Q: What surface of the target does the binder cover?

A: It covers a patch of short helices, loops and a strand on a LysR substrate-binding domain-containing protein from Alphaproteobacteria. Everything described here, structure or outcome, comes from a prediction model and may not reflect real binding.

Q: The binder is a nanobody, and both chains are numbered sequentially.

Target: MITLTEEGERLLGHARLILEDIALAEADLAKRRDAPEGLVRVGVTTALGLFISRTLLGELYERYPLLQVELLMSDWHGSMIEEGLDAAFRIGHVAEDHLIQRRICDITRVLVAAPSYLAERGPAARAEDLSGHELIGYGYDRDPVTWSVDGLTVRVEGRFKSNSSALAHQAALAGLGIGLLPAFQVHDDLSHGRLSPVLPASTIAPLHLSIVYRPGRRLPPRTRMFIEFSKEKLELLVGA

Starting binder: EVQLVESGGGLVQAGGSLRLSCVASGIIIKLSSLAWYRQPPGNERDWVATIDEDDTNYADSVKGRFTVSRDNAKNTLYLQMNSLEPEDTATYYCWDILRTIWGQGTLVTVSS

The two are predicted to dock like this:
Amino acid sequence: MITLTEEGERLLGHARLILEDIALAEADLAKRRDAPEGLVRVGVTTALGLFISRTLLGELYERYPLLQVELLMSDWHGSMIEEGLDAAFRIGHVAEDHLIQRRICDITRVLVAAPSYLAERGPAARAEDLSGHELIGYGYDRDPVTWSVDGLTVRVEGRFKSNSSALAHQAALAGLGIGLLPAFQVHDDLSHGRLSPVLPASTIAPLHLSIVYRPGRRLPPRTRMFIEFSKEKLELLVGA
Amino acid sequence: EVQLVESGGGLVQAGGSLRLSCVASGIIIKLSSLAWYRQPPGNERDWVATIDEDDTNYADSVKGRFTVSRDNAKNTLYLQMNSLEPEDTATYYCWDILRTIWGQGTLVTVSS
């Protein structure tokens, strides 16, 4: 028998209400006798796009067989208008104040390194030890990359920096240093021992995952169904 | 509150067997990717085994001797450890990979 915490009971209560609302919306759409159809173009980071493609699209197509999905990578700064996107996923701060933002969940992060790197360079026993390691940078602008680990601000100094967490992920796998990466992104490597957690007891703030789209009075049913499906599934699979 | 609680550790002779349990509360094990790690005395935590849906993976040092499984009705993760060796002596932890939540650990001591 499953025993839930107080927070787990609250979450279950909210989930039931959300599922009831979805069921009511689906019943309303069934009265129209038309299934949502057509193309939805969605901006994603490479890492999130890989996760969505592997974990969500099969079930989406079973539920909505007339939908078509294009995932377009936006690891770098890009415009929704120029790329013709109906929606985009954003991790972290959303700078576009003219877009509608729907929060999906929090994404946990983990410090990781290849076992071969740790065997050569030694472990980190505490956050202060990170300054003696090669740190793999991930950031979008010219500002210095910093991490907050157990309340300590760590300057990320090293030979490698990218605006793509997918590239930082590959650098970590190659044994080039310690990276701070979303848990969903490195999940498979942690599950197979290709990466090891570093400072596994340390506190690291999660990131916000959101989906954004242009404001308007009518959101096409295909886009709305994609957004609601994605919110449901991502909250269950990666939510903290 | 999300919690993982390990149990089943203890002292066992080499060649013996133990089954470890990790009872989860506040999460649903069926929906989670769960792993066993172990920390030998004075060492780092080493990966032991992972279960994700029906897919299981094992470190080379334990293949054929250890089996990871779960009971979704009891919300419990198991590690069956057979043919134990003194090198298996460690504190064993269960870990929810995506939520980065660890249990408190259970000590296994294998005497020669």

The first round tries Ile97→Val in CDR3, where the isoleucine rests against the target's His187, Leu190 and Ser191. Is this variant expected to bind less well than the starting design?

A: Yes, weaker binding is predicted. Valine keeps His187 and Leu190 but loses Ser191, probably because it is one carbon smaller. The starting design remains the current lead.

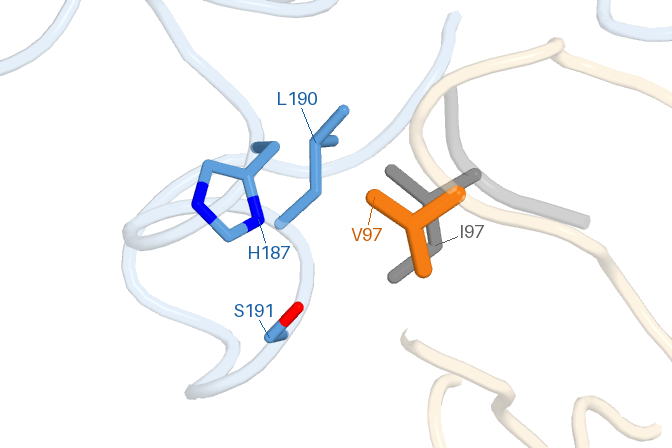
Ile97→Val beside the target's His187, Leu190 and Ser191, with the old side chain gray, the new one orange and target residues blue. These views use one predicted model apiece and draw its polar contacts as dashes; the text follows the consensus of the predictions, so the two can differ.

Q: Suppose Ile97→Asn is introduced at the same spot. What happens to binding?

A: It probably weakens sharply. The model finds no reliable docking, which suggests that a polar amide cannot replace the hydrocarbon packing.

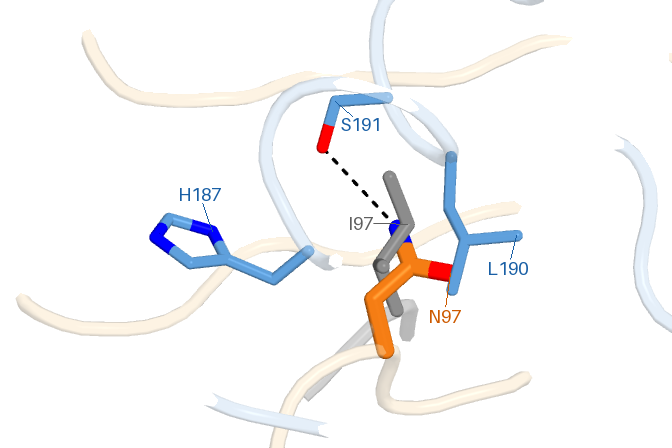
Ile97→Asn with the target's His187, Leu190 and Ser191.

Q: Is Ile97→Phe, putting a ring there, likely to be harmful?

A: Yes, likely very harmful. The binder's placement becomes uncertain. Phenylalanine is hydrophobic too, but may be too bulky for the space.

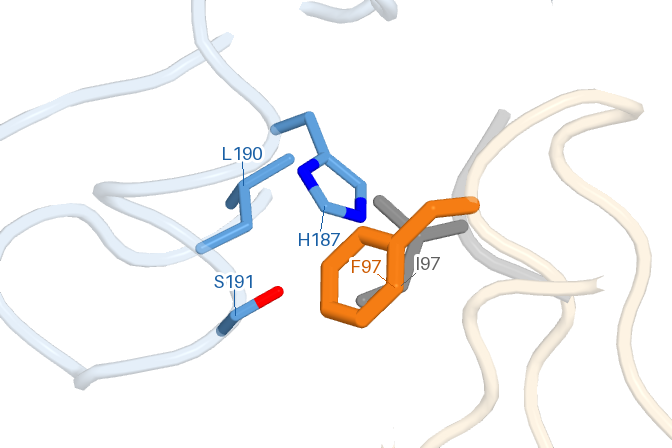
Ile97→Phe laid onto the earlier pose, with the target's His187, Leu190 and Ser191.

Q: In CDR2, Thr50 lies against the target's Ser191 and hydrogen-bonds to its backbone. Should I worry that Thr50→Tyr might wreck binding?

A: Yes, binding is predicted to worsen greatly, with no convincing complex. Tyrosine's hydroxyl sits beyond a large ring, probably too far out to replace threonine's.

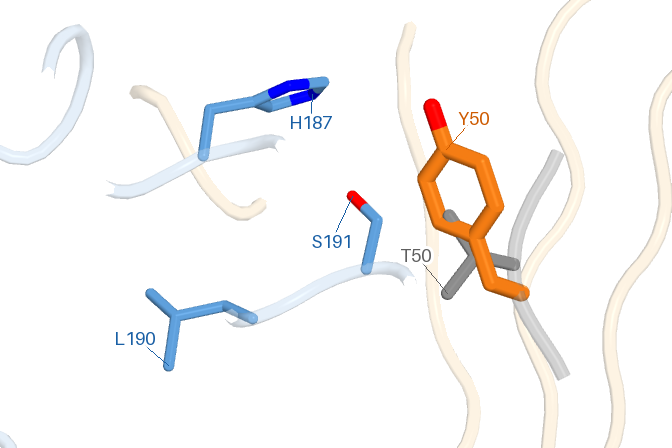
Thr50→Tyr with the target's His187, Leu190 and Ser191.

Q: Back at the isoleucine touching the target's His187, Leu190 and Ser191, how does Ile97→Glu alter recognition?

A: Predicted recognition worsens severely, and the pose is unresolved. Burying a charge beside the target's Leu190 is presumably costly.

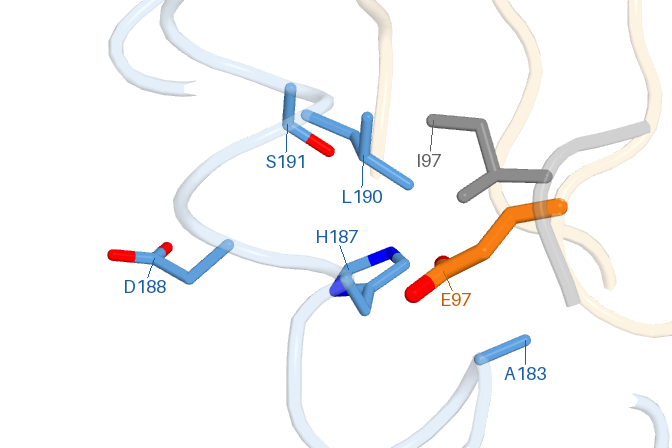
Ile97→Glu overlaid on the earlier pose, with the target's Ala183, His187, Asp188, Leu190 and Ser191.

Q: Thr50→Leu replaces the threonine bonded to the target's Ser191. Would one expect it to bind less well than the current lead?

A: Yes, far weaker binding is expected, without a dependable docking. Leucine is larger and has no hydroxyl, and either difference could matter.

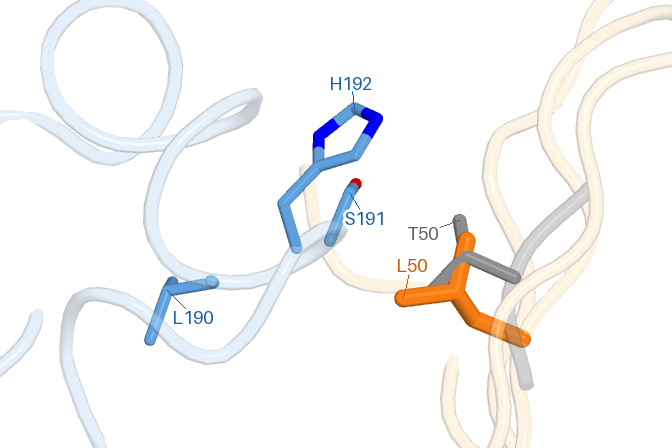
Thr50→Leu with the target's Leu190, Ser191 and His192.

Q: Arg99 in CDR3 only grazes the target's Thr108, Leu236 and Gly239. Suppose the next round introduces Arg99→Asn?

A: Binding probably weakens a great deal, as the model cannot settle on a pose. Such faint contacts don't explain the loss, though arginine's reach or charge may matter.

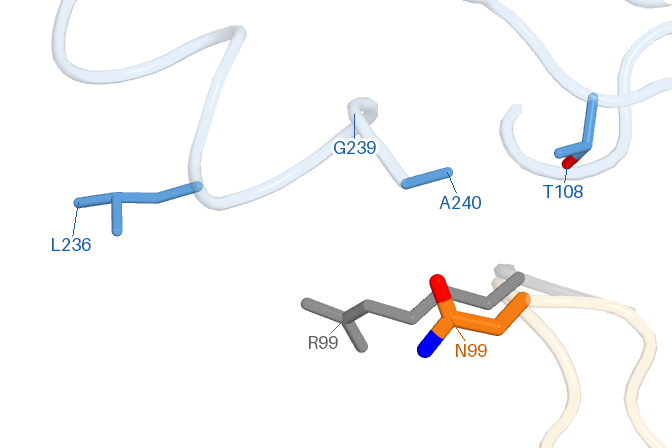
Arg99→Asn with the target's Thr108, Leu236, Gly239 and Ala240.

Q: Trp95, also in CDR3, leans on the target's Leu190 and Pro197. Is Trp95→Asn likely to be harmful?

A: Yes, likely very harmful. No trustworthy arrangement emerges. A small amide presumably cannot cover these nonpolar residues as the broad indole does.

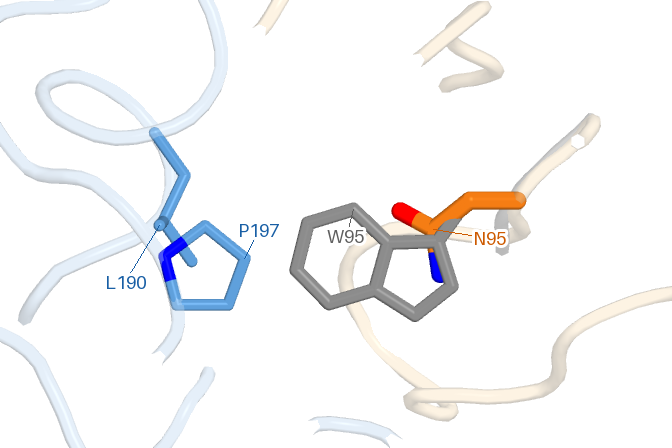
Trp95→Asn with the target's Leu190 and Pro197.

Q: Ser33 in CDR1 touches and hydrogen-bonds to the target's His187. I'm worried Ser33→Ile might wreck binding. Should I be?

A: No, it is predicted to enhance binding, and this variant becomes the current lead. Isoleucine still touches His187, although the hydrogen bond goes, as does one from the binder's Trp47 to the target's Ser191 backbone. A better nonpolar fit against the histidine ring may outweigh those losses.

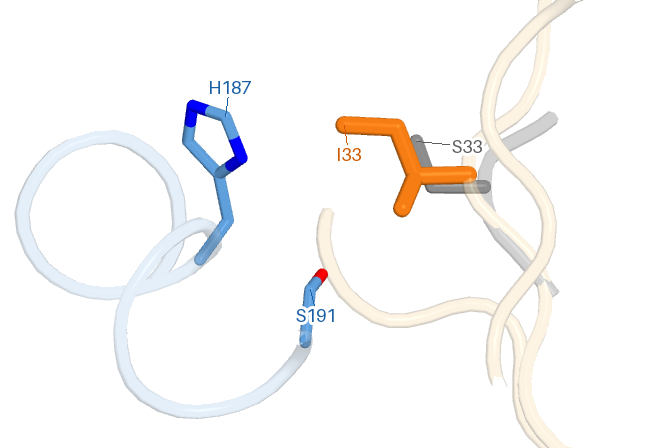
Ser33→Ile with the target's His187 and Ser191.

Q: In this lead, Thr100 of CDR3 sits against the target's Thr108 and Val110. How does Thr100→Gln alter recognition?

A: Predicted recognition is essentially unchanged. Glutamine keeps the same partners, perhaps because its flexible chain adapts to them. The current lead keeps threonine.

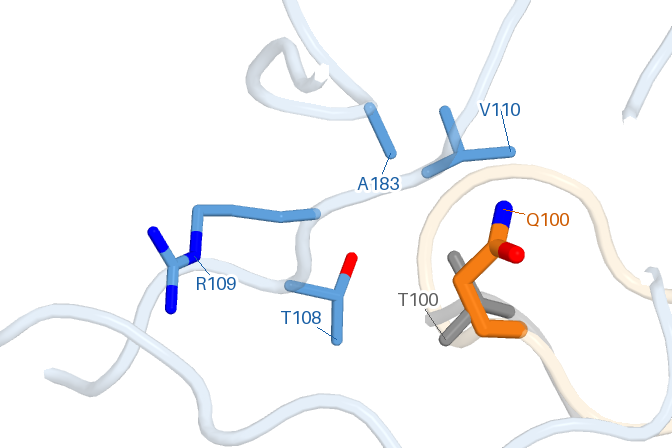
Thr100→Gln with the target's Thr108, Arg109, Val110 and Ala183.

Q: Thr50 still bonds to the target's Ser191 backbone. Is the Thr50→Val variant expected to bind less well than the current lead?

A: Yes, much weaker binding is predicted. Valine touches Ser191 but cannot hydrogen-bond to it, and the return of the binder's Trp47 bond does not compensate. Since valine nearly matches threonine in shape, the hydroxyl is probably what counts.

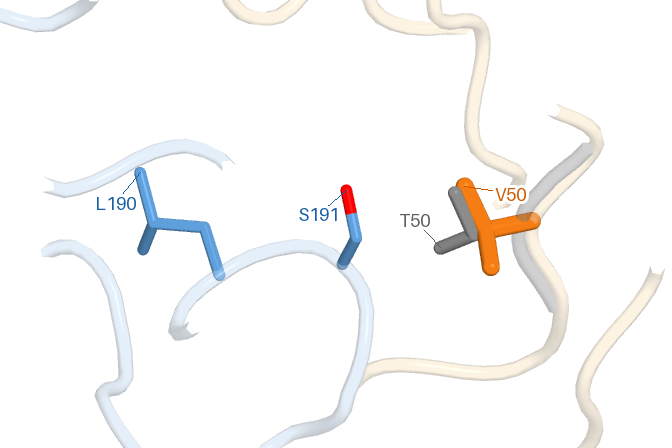
Thr50→Val with the target's Leu190 and Ser191.

Q: Suppose Thr100→His replaces the threonine beside the target's Thr108 and Val110. What happens?

A: Binding probably weakens. The partners stay the same, so contacts alone don't explain it. A rigid ring may fit less comfortably than threonine or glutamine.

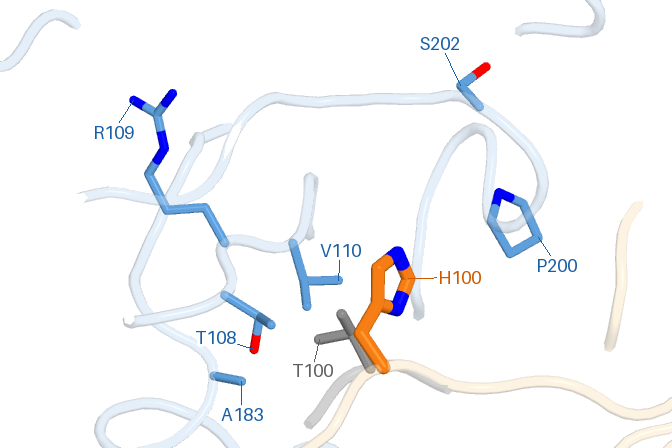
Thr100→His with the target's Thr108, Arg109, Val110, Ala183, Pro200 and Ser202.

Q: Asp52 in CDR2 has no lasting contact with the target. Is Asp52→Asn likely to be harmful?

A: No, likely beneficial, and it joins Ile33 in the current lead. Asparagine makes no stable contact either, but the binder's Trp47 regains its bond to the target's Ser191 backbone. The effect seems indirect, perhaps through removing a negative charge or adjusting the loop.

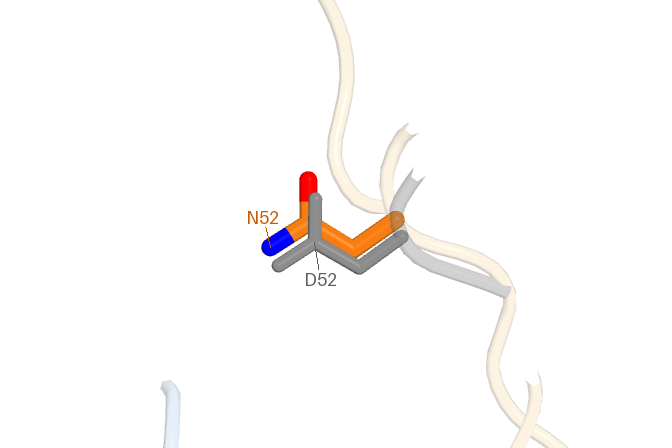
Asp52→Asn, with no target residue near enough to be drawn.

Q: Ile33 now rests on the target's His187. Should I worry about Ile33→Leu?

A: Yes, binding is predicted to worsen. Leucine still meets His187, but the binder's Leu31 loses touch with the target's Leu236. Isoleucine's branching near the backbone may position CDR1 better, so the current lead stands.

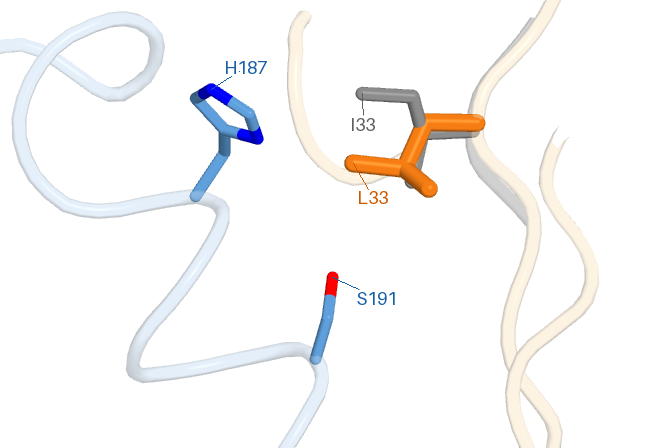
Ile33→Leu with the target's His187 and Ser191.

Q: In the current lead, Arg99 lies on the target's Gly239 and hydrogen-bonds to the backbone of Leu236, Leu237 and Gly239. How does Arg99→Tyr alter recognition?

A: Predicted recognition worsens drastically, leaving no credible pose. Arginine can donate hydrogen bonds to several carbonyls at this helix end, which neither tyrosine nor the earlier asparagine is likely to match.

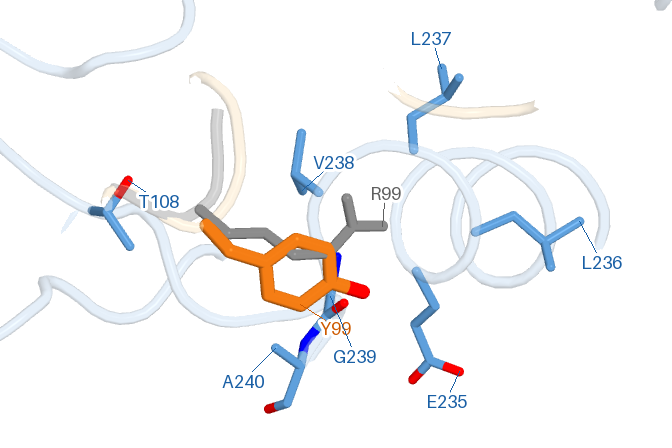
Arg99→Tyr superimposed on the earlier pose, with the target's Thr108 and Glu235 through Ala240.

Q: Asn57 in CDR2 touches and hydrogen-bonds to the target's His192. Is the Asn57→Leu variant predicted to bind less well than the current lead?

A: Yes, far weaker binding is expected. Leucine keeps the contact but loses the hydrogen bond, suggesting that this histidine needs a polar partner.

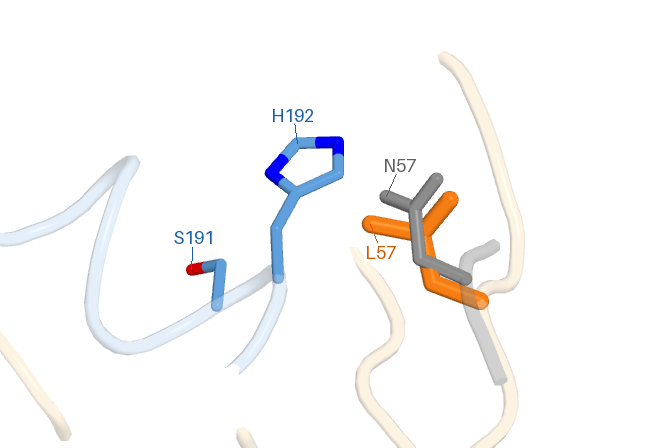
Asn57→Leu with the target's Ser191 and His192.

Q: Suppose Thr50→Val is introduced again, now with Asn52 present and the threonine still bonded to the target's Ser191?

A: Binding probably weakens, though by a smaller margin than before. Valine again touches Ser191 without the hydrogen bond, which points once more to the hydroxyl.

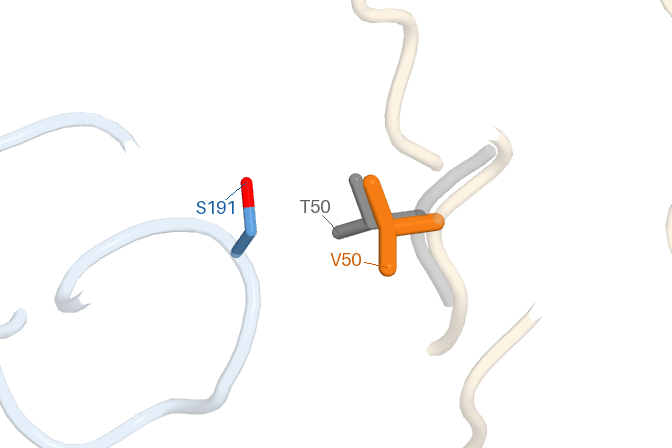
Thr50→Val with the target's Ser191.

Q: Which design comes out best overall?

A: The one carrying the mutations Ser33→Ile and Asp52→Asn. It is predicted to bind far better than the start, although confidence in its interface is only moderate.

Final binder: EVQLVESGGGLVQAGGSLRLSCVASGIIIKLSILAWYRQPPGNERDWVATINEDDTNYADSVKGRFTVSRDNAKNTLYLQMNSLEPEDTATYYCWDILRTIWGQGTLVTVSS

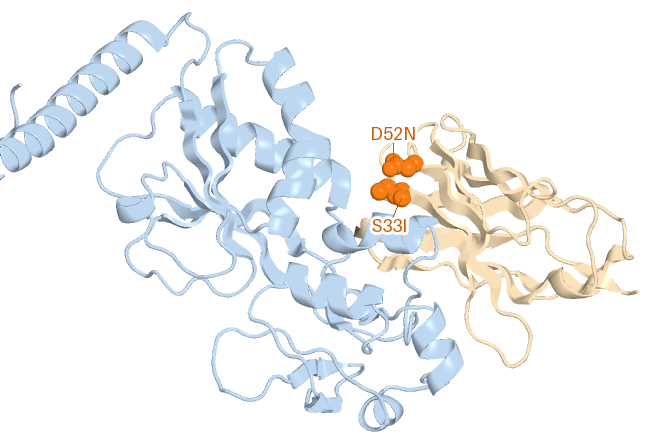
The whole final complex, with the target pale blue, the binder pale orange and the side chains that differ from the start as orange spheres.

Q: What does this target want from a binder?

A: The predictions favor well-fitted nonpolar side chains against the target's His187, Leu190 and Pro197. On the binder, that means isoleucine at 33 and 97 and tryptophan at 95. They also favor precise hydrogen bonding, from the binder's Thr50 to the Ser191 backbone, Asn57 to His192, and Arg99 to the backbone around Leu236. Away from direct contact, position 52 prefers asparagine to aspartate.

The binder's Leu31, Leu98 and framework residues Tyr37, Glu44, Arg45, Trp47 and Trp102 also line the modelled interface, but their importance is untested.

The predictions disfavor smaller, aromatic or polar replacements at 97, asparagine at 95, leucine at 33, and giving up the hydrogen-bonding groups at 50, 57 or 99. Position 100 accepts threonine or glutamine but fares worse with histidine.